The target was a phosphohistidine phosphatase from Sphingobacteriaceae.

Target sequence: MAKQLVLVRHGKSDWAASGTADFDRPLNHRGNKNAPEMAERMSKRELIPELLVSSPAKRALTTAKHFAETWNIPKESILKEPSIYEANTNALLAVVNKLDPQYDRVALFGHNPGLTDFLNYLADAHIYNLPTASVVYIDFPFDDWSLVSHHTGSLWLFDYPKNTDPV

Starting design, a 78-residue minibinder: QPETISSEETVEELVAIAAQIIRHKGHEMSEEEKEALREAFRERLAAIDAQGDLTPEEKKAKMREELGAAVDEFLARQ

The site consisted mostly of target loops, with a nonpolar patch at P141 and F142 and a more polar stretch from S146 to G153, beside N97. Nothing was measured at the bench: all structures and binding effects were computed predictions.

On binder helix 1, I17, Q20, I21 and H24 covered the nonpolar patch, while K25 hydrogen-bonded to the target backbone at H151 and G153. On helix 3, K60 met target D144 and S146, and R64 reached target N97. Further along, binder L67, A69 and D72 lined target H150 to T152. This design was the first incumbent, and each mutant was built on the current incumbent and compared with it.

For H24->Y, predicted binding to the target was steady. The histidine had rested on target P141, whereas the longer tyrosine lay against target D139 and S154 and hydrogen-bonded to D139. The new contacts may simply have offset the lost one. H24 stayed.

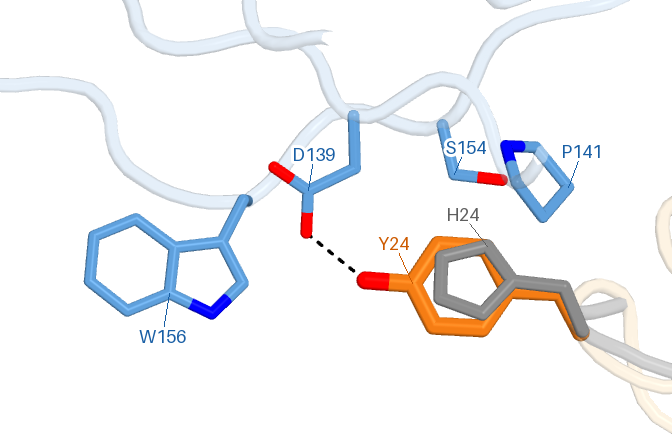
H24->Y near target D139, P141 and S154, with the old side chain gray, the new one orange and target residues blue. The close-ups each come from a single predicted structure, whose polar contacts are dashed; the discussion ignores those that don't recur across predictions.

Following H24->R + R64->K + D72->K, the modelled complex showed impaired binding. No reliable binding geometry emerged, and the mutant was dropped. Binder R64 had hydrogen-bonded to target N97 and the S146 backbone, and binder D72 to target H150 and H151. Losing the branched arginine head or reversing the charge at 72 could have hurt, as could disturbing H24 on target P141.

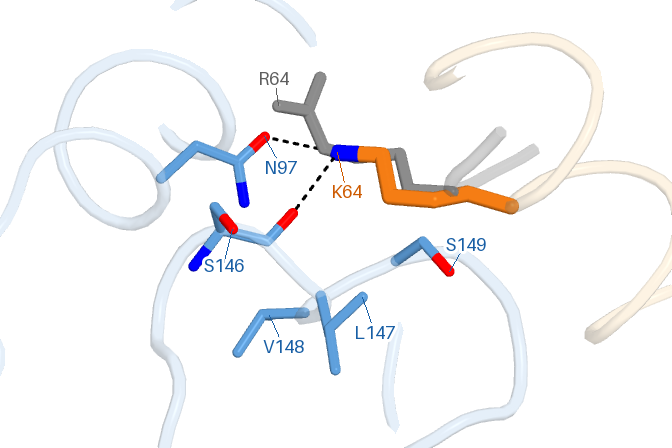
R64->K beside target N97 and S146 to S149.

The M63->K + E65->D + D72->E mutant, changed only in helix 3, was predicted to bind the target far better. M63 had grazed target L147, while K63 made no lasting contact. E65 had only brushed target S149 and H150, but D65 hydrogen-bonded to H150 through its backbone. E72 still lay against target H151, although the aspartate's hydrogen bonds were gone.

Elsewhere, binder K25 gained a salt bridge with target D124, binder V71 settled against target H151, and binder K60 let go of target S146. This suggested that the binder had reseated, though no single swap could be credited. The mutant became the incumbent.

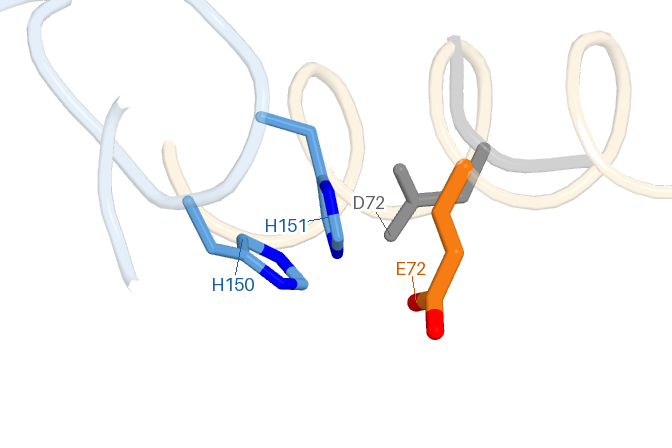
D72->E beside target H150 and H151.

Mutant K25->M + G68->N + A69->Y had its predicted affinity flagged sharply down. It could not be placed with confidence. Methionine lacks the charged amine with which K25 had held target D124 and the backbone of H151 and G153. The larger residues at 68 and 69 may also have crowded the target's H150 loop. The incumbent stood.

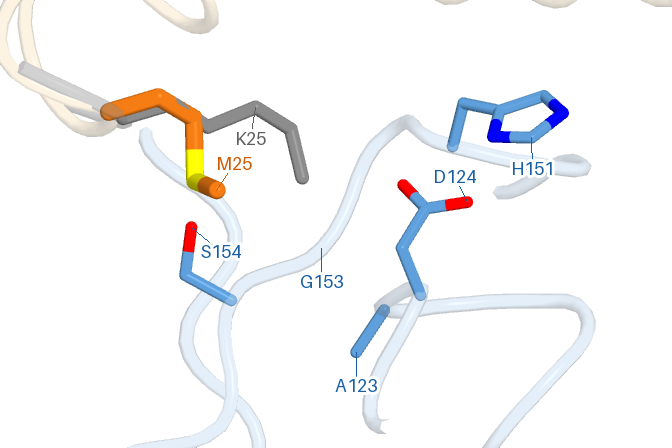
K25->M laid onto the earlier design's pose, near target D124, H151 and G153.

For I21->Y + L67->Y + G68->T, computed binding was far lower. Binder I21 had nestled among target P141, F142 and T152, with binder L67 also on T152 and G68 just reaching the same loop. Every swap added bulk, so crowding was plausible, but there was no trustworthy pose to confirm it. None was kept.

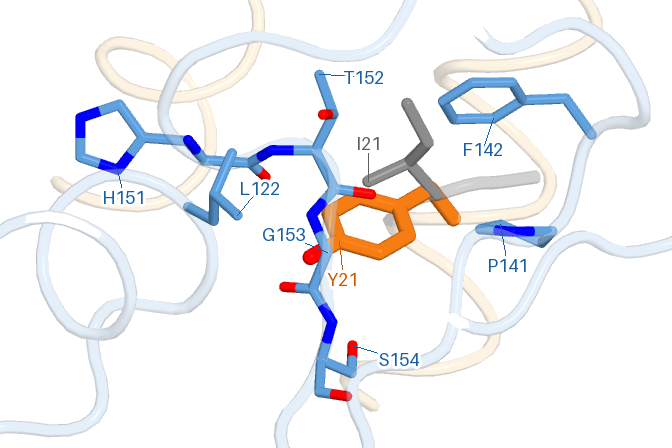
I21->Y laid onto the earlier design's pose, near target P141, F142 and T152.

Following H24->N + R64->N + L75->I, the complex showed severely impaired binding in the prediction, with no settled arrangement. In the incumbent, H24 touched target D139 and P141, R64 stretched along target L147 to S149, and L75 had no stable contact. Asparagine was probably too short to replace the arginine, although the swaps were not separated. The mutant was discarded.

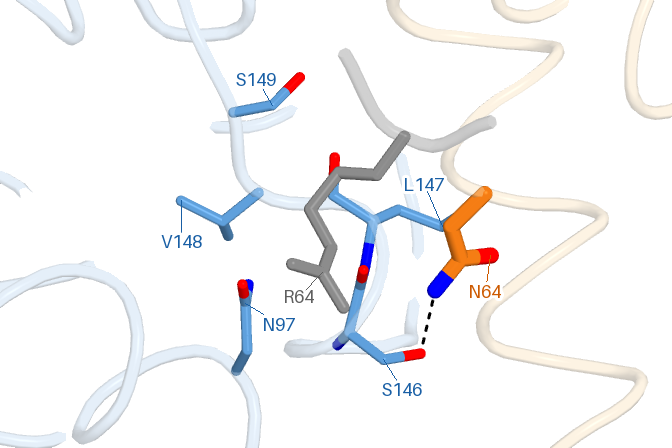
R64->N beside target N97 and S146 to S149.

The single mutant R64->Q was expected to bind far worse. Its position on the target was uncertain, and here the loss belonged to one swap. Glutamine can hydrogen-bond, but it is shorter and neutral, and presumably could not link target N97 to the S146 backbone while lying along L147 to S149. R64 stayed.

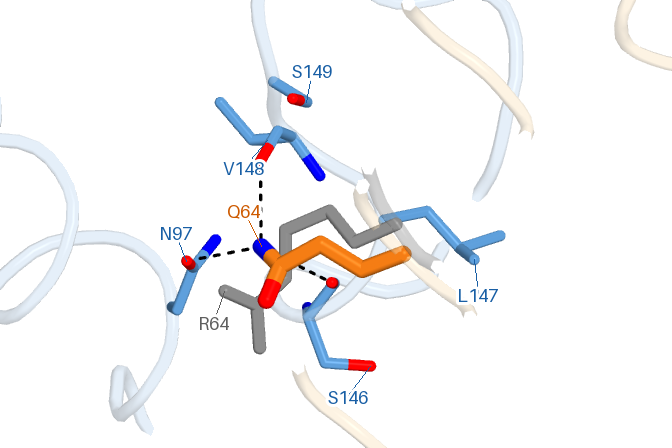
R64->Q beside target N97 and S146 to S149.

Mutant E72->T had its computed affinity flagged far down. Threonine stayed against target H151 and even added a hydrogen bond to it. However, the binder lost the K25 salt bridge to target D124, the R64 bond to the target S146 backbone (leaving plain contact with S146), and the D65 backbone bond to target H150. Those losses apparently outweighed the local gain, and E72 was retained.

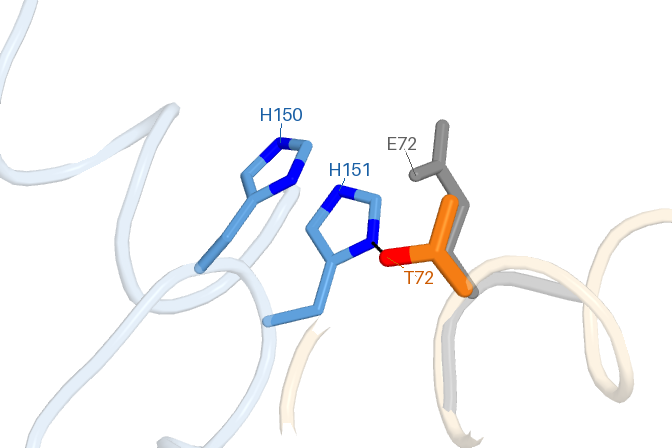
E72->T beside target H150 and H151.

For I17->L + A69->M + V71->N, predicted binding was far lower, and the docking was unresolved. I17 had leaned on target F142, the A69 backbone had bonded to target H150, and V71 had covered target H151. Altered branching, added bulk or new polarity could each have been responsible. The incumbent was unchanged.

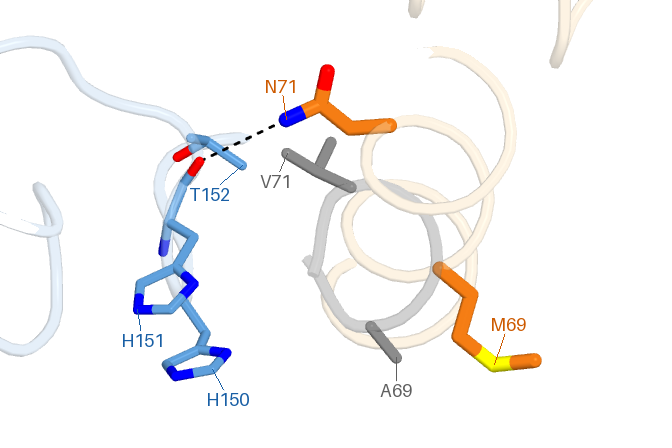
V71->N and A69->M near target H150, H151 and T152.

Following Q20->V, the modelled complex showed greatly impaired binding. Valine touched target P141 as glutamine had, but on helix 3 the D65 backbone lost its bond to target H150. The local contacts did not explain so large a drop. Q20 stayed.

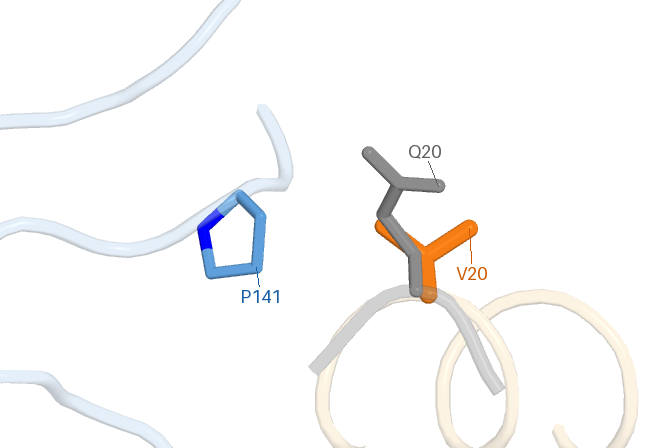
Q20->V beside target P141.

The Q20->F + R64->Y + E72->S mutant was predicted to bind far worse. It had no dependable pose and was set aside. The swaps replaced side chains that had met target P141, N97 and H151, respectively. Single swaps had already proved costly at each of these positions, so any could have contributed.

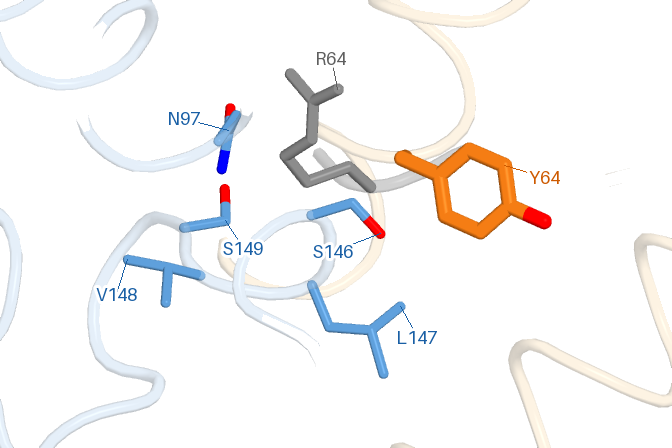
R64->Y beside target N97 and S146 to S149.

Mutant H24->N + G68->D had its predicted affinity flagged steeply down, and its placement was again unclear. Asparagine may have fallen short of target D139 and P141, while aspartate added bulk and charge where glycine had skimmed target H150 to T152. Neither swap was tested alone, and neither was kept.

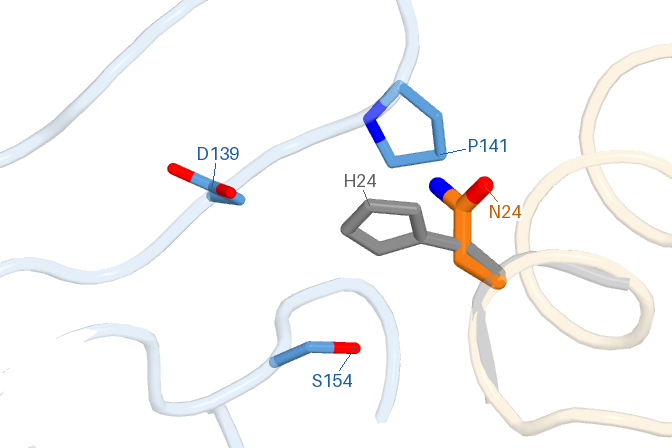
H24->N laid onto the earlier design's pose, near target D139, P141 and S154.

For E72->S, modelled binding was far lower. Serine still touched target H151, but the binder's D65 and A69 backbones both lost their bonds to target H150, and binder H24 left target P141. As with threonine, a short side chain here seemed to unsettle the wider interface. E72 stayed.

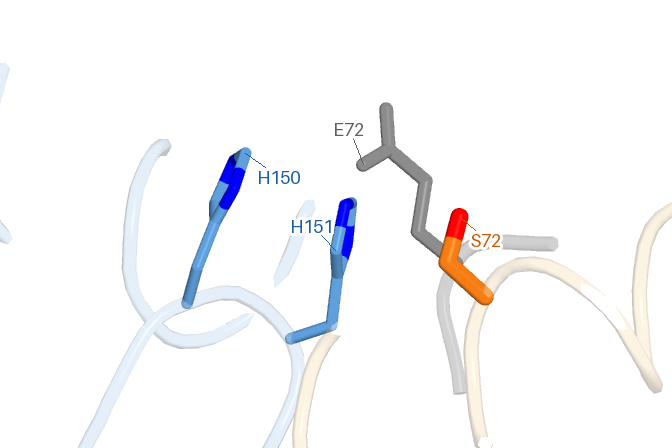
E72->S beside target H150 and H151.

Following E12->N + H27->F, the complex showed improved predicted binding. Neither position 12 in helix 1 nor position 27 in a loop held a lasting target contact before or after. Binder D65 gained a further hydrogen bond to target H150, so the effect was probably indirect, and it could not be assigned to either swap. This became the incumbent.

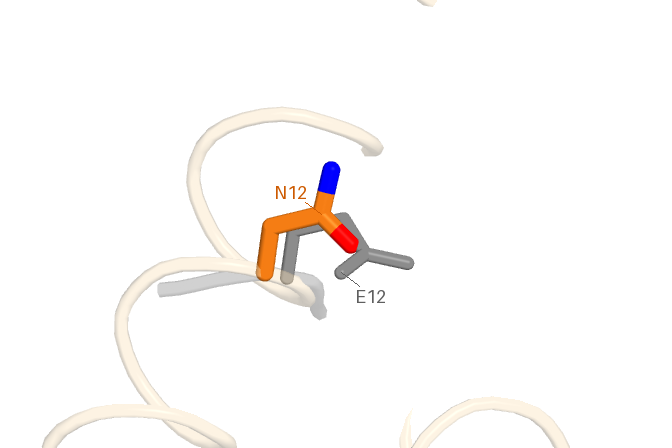
E12->N, with no target residue close enough to draw.

The S6->A mutant was computed to bind the target better. This binder loop position had no persistent target contact as either serine or alanine, so the contacts offered no explanation. The swap joined the incumbent.

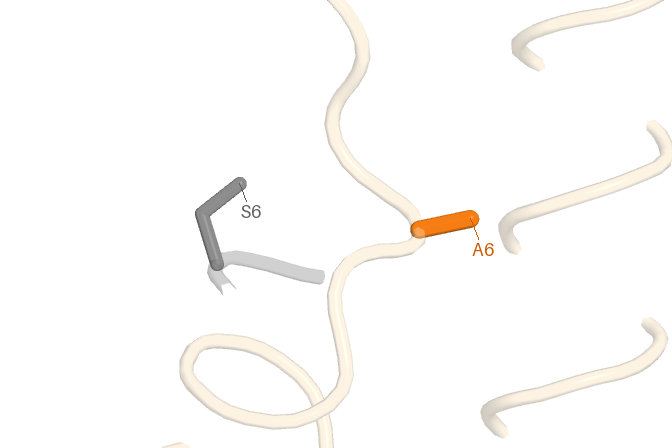
S6->A with the old binder laid onto the new pose and no target residue close enough to draw.

Mutant E72->Q had its predicted affinity flagged flat. Glutamine lay against target H151 just as glutamate had. Set beside the serine and threonine results, this suggested that length mattered more than negative charge at this position. The incumbent kept E72.

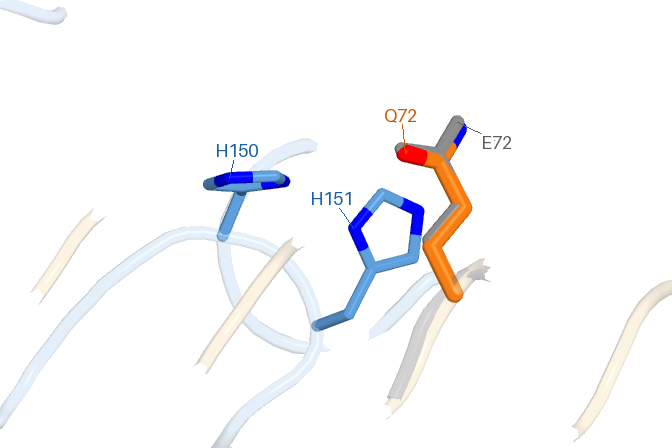
E72->Q beside target H150 and H151.

The best design carried S6->A + E12->N + H27->F + M63->K + E65->D + D72->E. It was predicted to bind far better than the start, with a confidently modelled interface.

Final sequence: QPETIASEETVNELVAIAAQIIRHKGFEMSEEEKEALREAFRERLAAIDAQGDLTPEEKKAKKRDELGAAVEEFLARQ

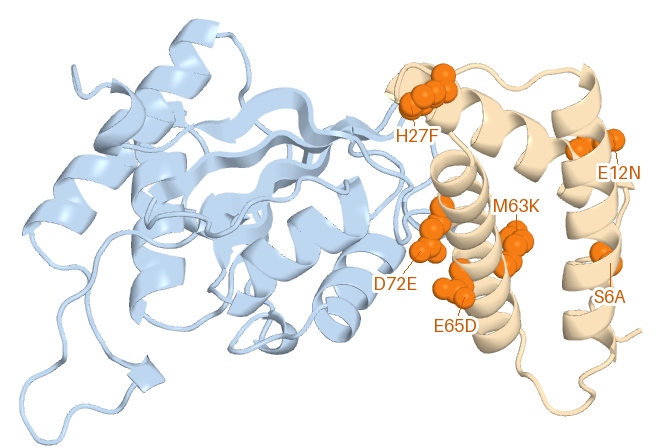
The whole final complex, with the target pale blue, the binder pale orange and side chains that differ from the start as orange spheres.

Overall, the predictions favored a binder that covered target P141, F142 and T152 with aliphatic side chains (I17, I21, L67) and held the surrounding surface with long polar ones. Single swaps gave the firmest support to arginine at binder position 64, reaching target N97 and S146, to glutamine over valine at 20, and to glutamate or glutamine at 72, against target H151. Position 24 accepted histidine or tyrosine. The favored designs also paired binder K25 with target D124, set binder V71 on target H151, and bonded the binder's D65 and A69 backbones to target H150. Swaps away from the interface helped as well, for unclear reasons.

The predictions disfavored shortening R64 or placing serine or threonine at 72. On the weaker evidence of combined swaps, they also disfavored removing the K25 charge, putting aromatics at 21 and 67, and enlarging G68 or A69.